The starting design is a 118-residue nanobody that sits against a DUF1904 family protein from Fusobacterium, meeting it mainly through CDR2 and CDR3.

Target sequence: MPFVKISGISKEKVIEISEDLKNIIVKETETPKERIRVFYDSTVEIFDQKEVTERIMIDIQWLPRPKEMREKVSQAYFSYFEDRGYKNIRIYFEDINKEYYFVKN

Starting nanobody: ELQLVESGGGLVQAGGSLTVSCAASGRTISTFIMGWSRQAPGKERELVAVILRNGSTYYADTVKGRFTISRDNAKNTLYLQMNSLKPEDTAMYYCAASEGDMDTWDYWGQGTQVTVSG

Predicted starting complex, target first:
């Protein structure tokens, strides 16, 4: 169950690219696309008393997968954004502890 | 109903090699994400290798470069080639299959014991 949160680009851009971001995870993990959720994060990085406008931050939470899979997703995301002229991209993964994760459908 | 039966475990000296197999019946393994997990006494089960439906493979850091997962769709069989074996690799090795993604493993074998001495 991947949750993808992205900041440092506009909400409109996140909406536009959201399917591409999901498709990358589908390709690398074979997670059904409907189980992947993308979130626009409106937080703003502050560095040196100024707002940072050039850093893309991507936080991915998922149930544990092989560590190598994180590398593959990261490289695919790096390539995706670099091909579109973006720089300064950071990606952090956090494993969801299944004992603390509850779902009601 | 998918059934999974592991075989090929045994006793091997450190530095040696061993291949374990997982024979599947009832359904074809090509439609599943397949994996090998292991469990040593007193430890939690650890996923060591995965092969996706598209053939991509992924490994735990503890076995990367030493273990190779593969499958033969014609024989409906999953393999784990284990090289440069260490005493720490001693465990019960389980074959598993997922219909969806690797968040949930829907089918499990009974396991095959691998013991690495020396």
């Amino acid at each position: 169950m991947p949750f993808v949160k992205i900041s440092g680009i506009s909400k409109e851009k996140v909406i536009e690219i959201s399917e591409d971001l999901k498709n990358i995870i589908v390709k690398e993990t074979e997670t059904p696309k409907e189980r992947i959720r993308v979130f626009y994060d409106s937080t703003v990085e502050i560095f040196d008393q100024k707002e940072v406008t050039e850093r893309i931050m991507i936080d991915i939470q998922w149930l544990p997968r092989p560590k190598e899979m994180r590398e593959k997703v990261s490289q695919a995301y790096f390539s995706y954004f670099e091909d579109r002229g973006y720089k300064n991209i950071r990606i952090y993964f956090e494993d969801i502890n299944k004992e603390y994760y509850f779902v009601k459908n | 109903e998918l059934q999974l039966v592991e075989s090929g475990g045994g006793l091997v000296q450190a530095g040696g090699s061993l291949t374990v197999s997982c024979a599947a019946s009832g359904r074809t393994i090509s439609t599943f994400i397949m994996g090998w997990s292991r469990q040593a006494p007193g430890k939690e089960r650890e996923l060591v290798a995965v092969i996706l439906r598209n053939g991509s493979t992924y490994y735990a850091d503890t076995v990367k470069g030493r273990f190779t997962i593969s499958r033969d769709n014609a024989k409906n069989t999953l393999y784990l080639q284990m090289n440069s074996l260490k005493p720490e690799d001693t465990a019960m090795y389980y074959c598993a299959a997922s219909e969806g993604d690797m968040d949930t493993w829907d089918y499990w074998g009974q396991g095959t014991q691998v013991t690495v001495s020396g």

Every structure and binding outcome here comes from computation, and none from measurement. Residues are numbered sequentially along each chain, without an antibody numbering scheme.

In the binder's CDR2, Leu52, Arg53 and Asn54 gather around target Glu30, while Tyr58 lies against target Pro66, Glu68, Met69 and Lys72. In CDR3, Asp101 and Asp103 form salt bridges with target Arg35 and Arg65, and Met102 rests on target Arg65, Pro66 and Met69. From the framework, Leu47 meets target Pro66, Asp61 pairs with target Lys67, and Lys64 with target Glu68. Each variant is made from the best design so far, the incumbent, and compared with it.

## Leu52 and Asp101

What does L52K/D101Q do? Predicted affinity falls sharply, and the starting design remains the incumbent. Binder Leu52 had rested against target Thr29 and Glu30, and Asp101 had touched target Pro32 while pairing with both arginines. The variant has no reliable modelled placement. Putting a charge in a packing position and removing one from a salt bridge could each be responsible.

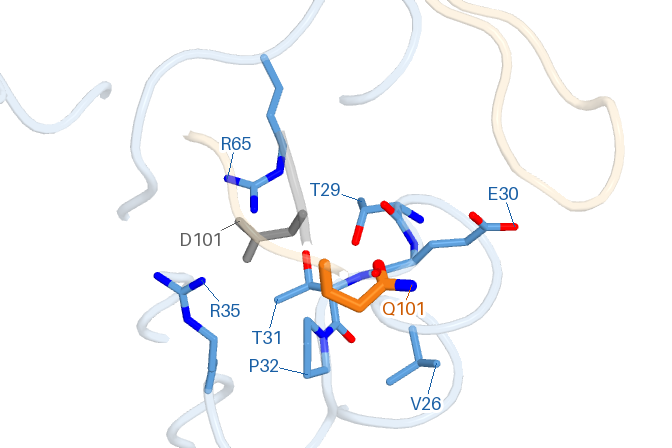
D101Q is overlaid on the earlier design's pose, with the old side chain gray, the new one orange and target residues, including Pro32, Arg35 and Arg65, blue. Throughout, dashed lines are the polar contacts of just the one model drawn; the description keeps to bonds found in a majority of the models.

## Thr57 and Asp101

How does T57N/D101Y fare? It ranks far lower, with no trustworthy pose. Thr57 in CDR2 had only grazed target Glu68, so suspicion falls on binder position 101, where a bulky, neutral tyrosine cannot replace the salt bridges to target Arg35 and Arg65. The paired substitutions leave that unproven.

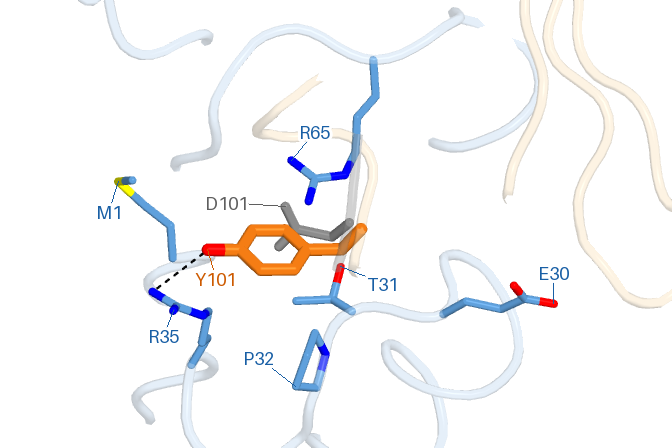
D101Y is shown near target Pro32, Arg35 and Arg65.

## Arg53 and Gly100

What follows from R53N/G100Q? The modelled interaction gets much weaker, and the nanobody's position becomes uncertain. Binder Arg53 had held target Glu30 by a backbone hydrogen bond, packing and a salt bridge, and asparagine lacks its reach and charge. Gly100 in CDR3 made little contact, though replacing a glycine may also restrict the loop's shape.

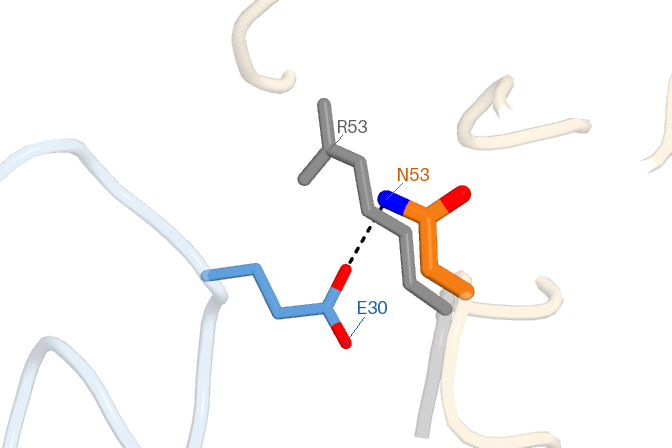
R53N appears beside target Glu30.

## Thr57 and Tyr58

Where does T57V/Y58R rank? It falls far below the incumbent and cannot be placed with confidence. Binder Tyr58 had hydrogen-bonded to target Glu28 and covered the patch around target Pro66 and Met69. A flexible, positive arginine probably suits that surface poorly, especially beside target Lys72, although valine at the peripheral binder position 57 may contribute.

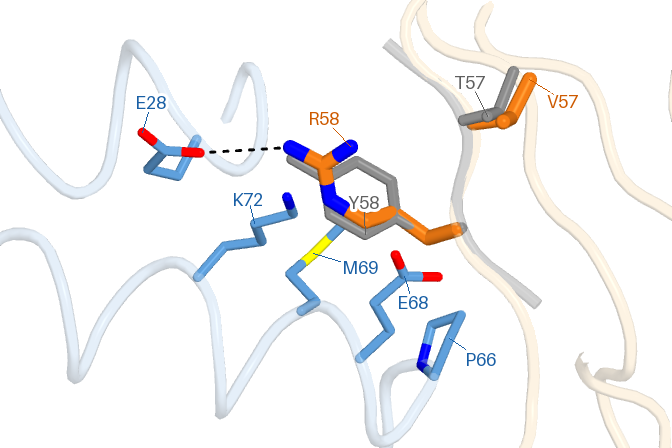
T57V/Y58R is drawn with target Glu28, Pro66, Glu68, Met69 and Lys72.

## Ile33 and Gly100

What is the effect of I33L/G100E? Predicted affinity holds about level, and neither substitution is kept. In CDR1, Leu33 brushes target Thr29, much as isoleucine brushed target Thr29 and Glu30. Binder Glu100 gains a salt bridge to target Arg35, and the contacts do not explain why this brings no net benefit.

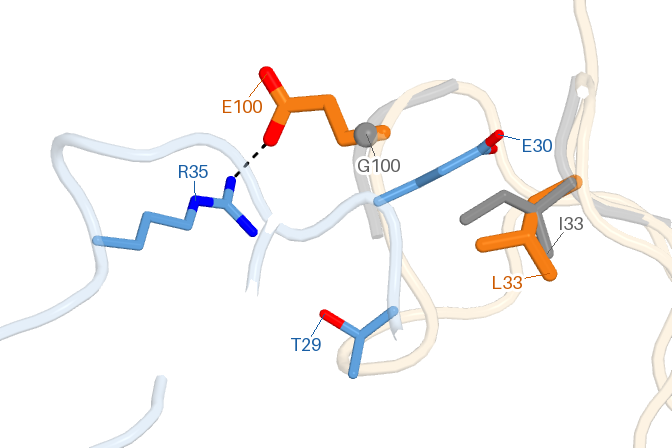
I33L/G100E is shown with target Thr29, Glu30 and Arg35.

## Asp103

What happens with D103L alone? Predicted affinity rises, and this variant becomes the incumbent. In CDR3, Asp103 had paired with target Arg35 and Arg65, hydrogen-bonded to the backbone of target Met1 and touched target Leu63. Leucine gives up the polar contacts and settles against target Leu63 and Arg65.

The gain comes even though binder Tyr59 loses a backbone hydrogen bond to target Glu68, and binder Asp61 its salt bridge to target Lys67. A plausible reading is that nonpolar packing is worth more here than an acid, which must shed water to enter the interface.

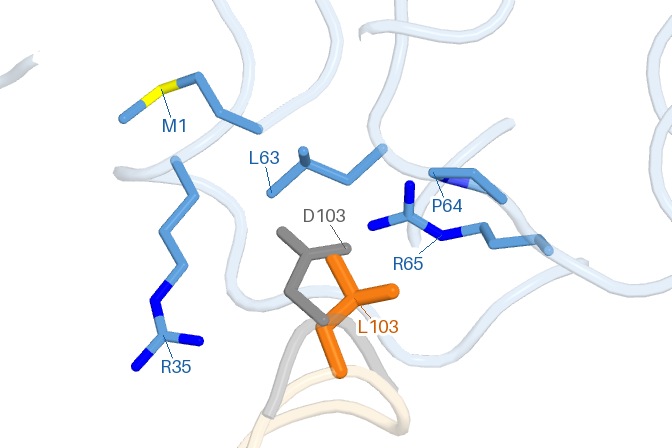
D103L sits among target Met1, Arg35, Leu63 and Arg65.

## Leu103

How does L103E compare? It ranks lower, so leucine stays. Glutamate restores the salt bridges to target Arg35 and Arg65 and lies against target Met1 and Leu63, while binder Asp61 pairs with target Lys67 again. With both acids trailing leucine, the position appears to prefer a hydrophobic side chain despite the nearby positive charges.

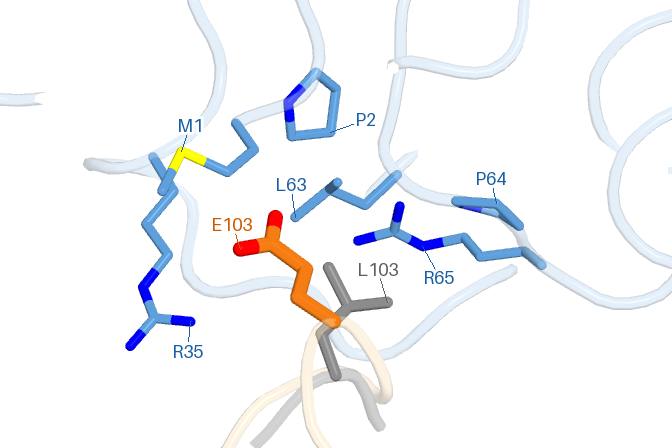
L103E is drawn with target Met1, Arg35, Leu63 and Arg65.

## Thr57

What does T57Y bring? The result is a predicted loss, and threonine is retained. The larger CDR2 side chain only skims target Glu68 and Lys72, where threonine skimmed the glutamate. Elsewhere, binder Asn54 gains a hydrogen bond to the backbone of target Lys27, and binder Asp61 regains its salt bridge. These contacts do not account for the decline.

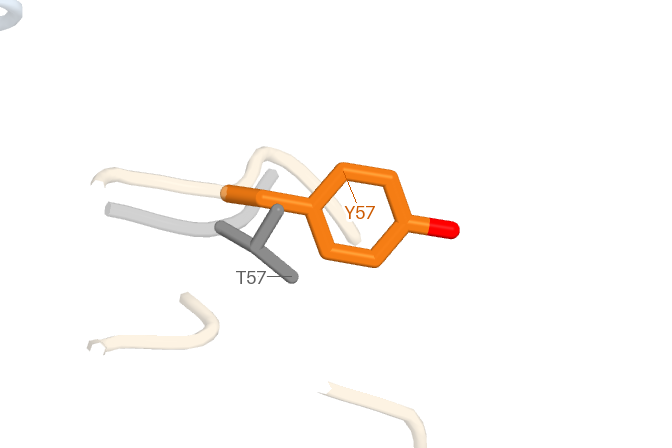
T57Y is shown with no target residue close enough to draw.

## Ile33 and Arg53

How does the design respond to I33Y/R53K? Its predicted affinity drops steeply, and no dependable pose emerges. Lysine keeps the positive charge of binder Arg53 but may not reproduce the fit of its flat guanidinium group against target Glu30. Alternatively, tyrosine in CDR1 may crowd target Thr29 and Glu30, which Ile33 scarcely touched.

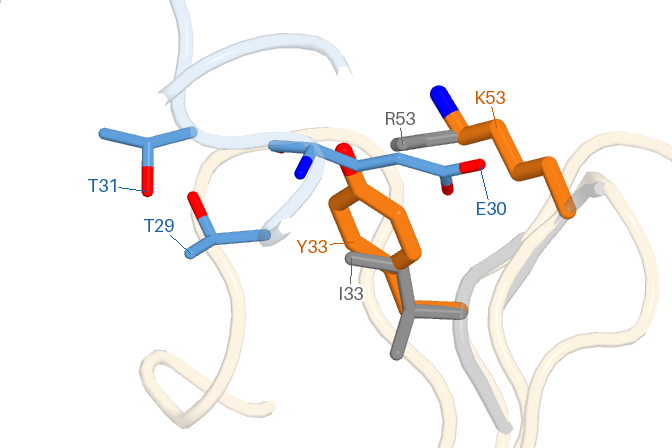
I33Y/R53K is overlaid on the earlier design's pose beside target Thr29, Glu30 and Thr31.

## Tyr58 and Tyr59

What comes of Y58F/Y59P? The modelled interaction gets stronger, and both substitutions join Leu103 in the incumbent. Binder Phe58 loses tyrosine's hydrogen bond to the backbone of target Glu28 but still covers target Pro66, Glu68, Met69 and Lys72, suggesting that the ring matters more than the hydroxyl. Binder Pro59, like the tyrosine it replaces, hardly meets target Glu68. It may stiffen the backbone, but neither substitution can be credited separately.

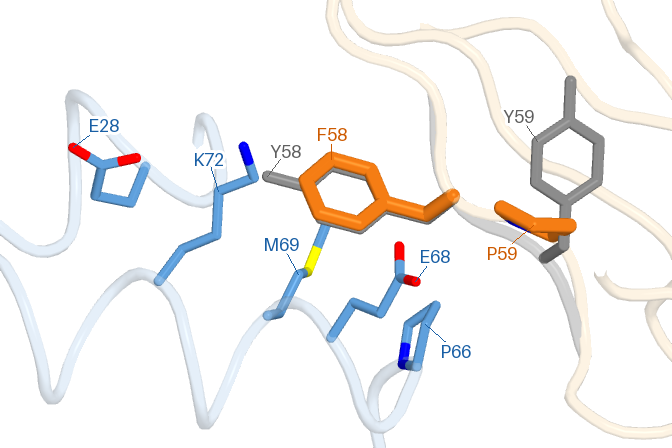
Y58F/Y59P appears with target Glu28, Pro66, Glu68, Met69 and Lys72.

## Leu52 and Thr57

Where does L52N/T57Y land? It ranks far lower and has no convincing placement. In the incumbent, binder Leu52 touches target Met69 as well as Thr29 and Glu30, and polar asparagine is probably a poor substitute in that packing. T57Y was already unfavorable alone, so it may share the blame.

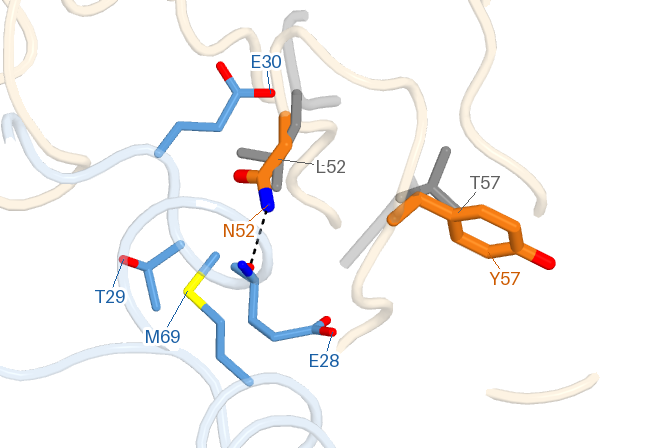
L52N/T57Y is shown with target Glu28, Thr29, Glu30 and Met69.

## Leu52 and Asp101 again

And what about L52N/D101S? The predicted loss is large, leaving the pose unresolved. Besides changing the leucine, this variant removes the charge with which binder Asp101 paired with target Arg35, and shortens a side chain that rested on target Pro32. Either substitution could undermine the interface.

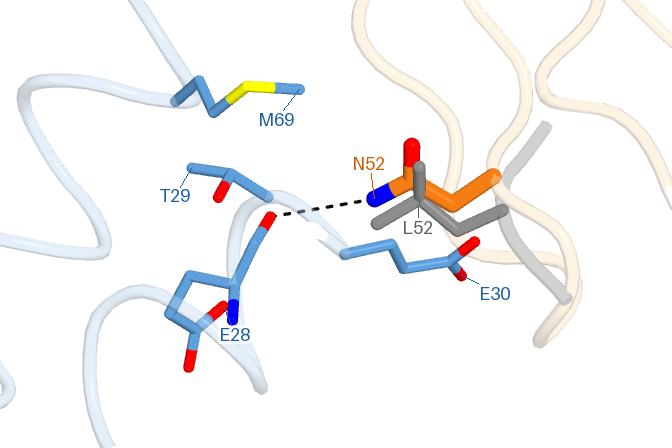
L52N is drawn near target Glu28, Thr29, Glu30 and Met69.

## Met102 and Leu103

What does M102F/L103D do in CDR3? The modelled interaction weakens, and the incumbent stands. Binder Phe102 keeps methionine's contacts with target Arg65, Pro66 and Met69 and adds target Thr29. Binder Asp103 still touches target Leu63, but trades packing against target Arg65 for a salt bridge to target Arg35 and a backbone hydrogen bond to target Lys98. The outcome fits the earlier preference for leucine, leaving phenylalanine's own effect unknown.

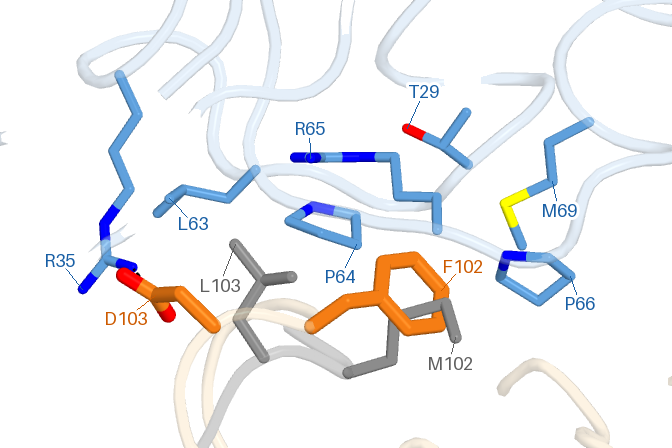
M102F/L103D sits among target Thr29, Arg35, Leu63, Arg65, Pro66 and Met69.

## Ile33 and Leu52

How does I33L/L52I turn out? Predicted affinity falls a long way, with no reliable pose to inspect. I33L appeared earlier in a variant that held level, which points tentatively to binder position 52. Isoleucine branches closer to the backbone than leucine and may not fit against target Thr29, Glu30 and Met69, despite being similarly hydrophobic.

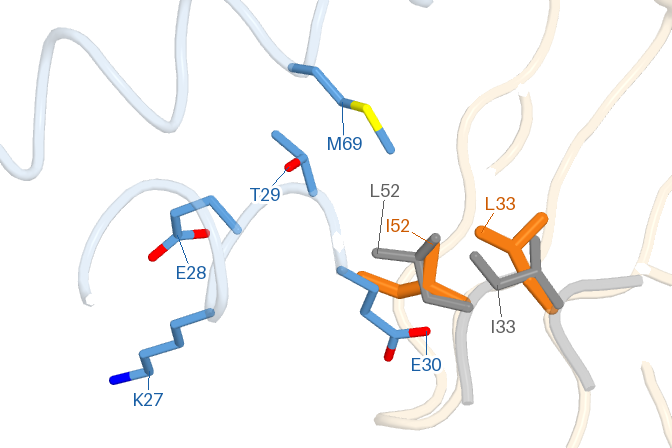
I33L/L52I appears with target Thr29, Glu30 and Met69.

## Arg53 and Asn54

What is the outcome of R53N/N54H? It ranks far below the incumbent. Binder Asn53 keeps the backbone hydrogen bond to target Glu30 but loses arginine's packing and salt bridge. Binder His54 keeps its own backbone bond, adds packing and a hydrogen bond to that glutamate, and bonds to the backbone of target Lys27. Binder Asp101 also slips off target Pro32. The histidine's additions apparently cannot make up for the arginine, though histidine could carry its own cost.

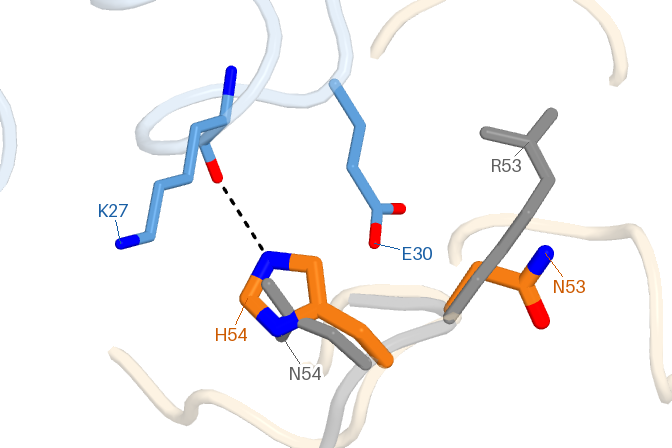
R53N/N54H is shown beside target Lys27 and Glu30.

## Phe58

How does F58I fare? Predicted affinity falls, so phenylalanine remains. Isoleucine still meets target Pro66 and Met69 but no longer lies against target Glu68 and Lys72. Binder Leu52 loses contact with target Met69, and binder Met102 with target Arg65. New hydrogen bonds from binder Asn54 and Thr57 do not appear to compensate, suggesting that this patch suits a broad ring.

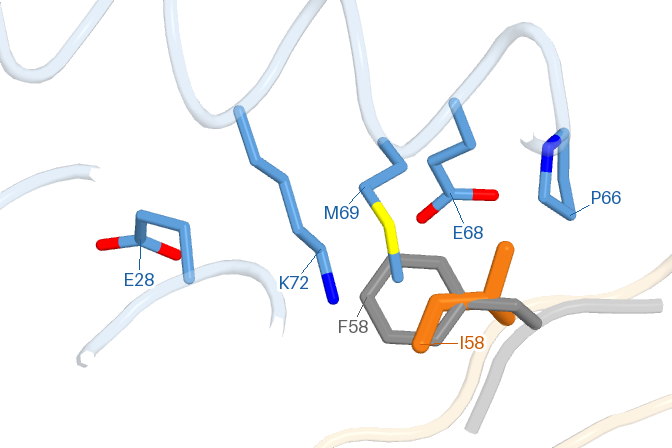
F58I is drawn with target Pro66, Glu68, Met69 and Lys72.

## Asn54 and Thr104

What happens with N54S/T104E? There is a predicted gain, and the variant becomes the incumbent. In CDR2, Ser54 preserves the backbone hydrogen bond to target Glu30. In CDR3, Glu104 forms a salt bridge with target Arg35, where threonine had no consistent contact, and binder Asp101 now lies against that arginine and pairs again with target Arg65. Better charge matching is a likely explanation, although the two substitutions are not tested apart.

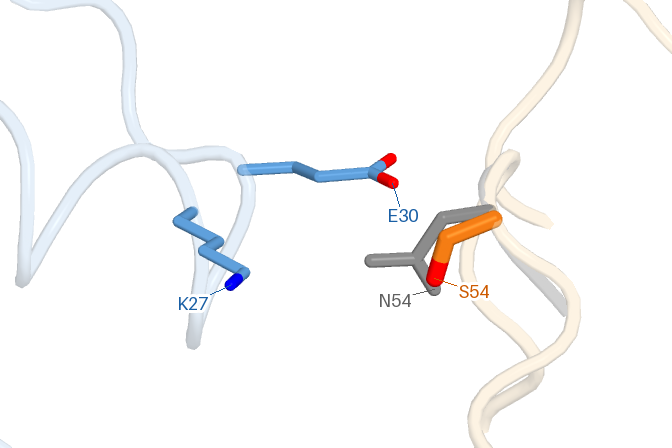
N54S appears beside target Lys27 and Glu30.

## The resulting design

The best design carries N54S/Y58F/Y59P/D103L/T104E. It ranks far higher than the start, and its interface is predicted with confidence.

Final nanobody: ELQLVESGGGLVQAGGSLTVSCAASGRTISTFIMGWSRQAPGKERELVAVILRSGSTFPADTVKGRFTISRDNAKNTLYLQMNSLKPEDTAMYYCAASEGDMLEWDYWGQGTQVTVSG

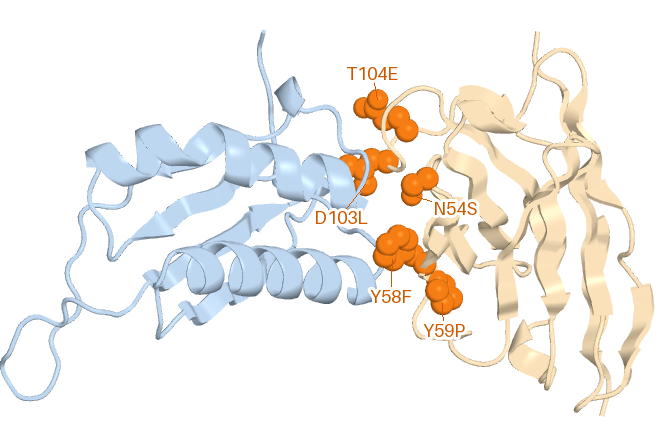
The whole final complex shows the target in pale blue and the binder in pale orange, with side chains that differ from the start as orange spheres.

What does this target want from a binder? In CDR2, the predictions favor leucine at 52 against target Thr29, Glu30 and Met69, arginine at 53 paired with target Glu30, and an aromatic ring at 58 across target Pro66, Glu68, Met69 and Lys72. Binder position 54 bonds through its backbone, so a small serine can serve, and proline is accommodated at 59.

In CDR3, they favor acids at 101 and 104 facing target Arg35, with 101 also reaching target Arg65. Between the acids sit hydrophobic side chains: methionine at 102 on target Pro66 and Met69, and leucine at 103 on target Leu63 and Arg65.

Single substitutions in the binder argue against an acid at 103, isoleucine at 58 and tyrosine at 57. Every variant that alters binder Leu52, Arg53 or Asp101 shows a large predicted loss, even with conservative replacements. Each of those variants carries two substitutions, but together they favor leaving these residues in place.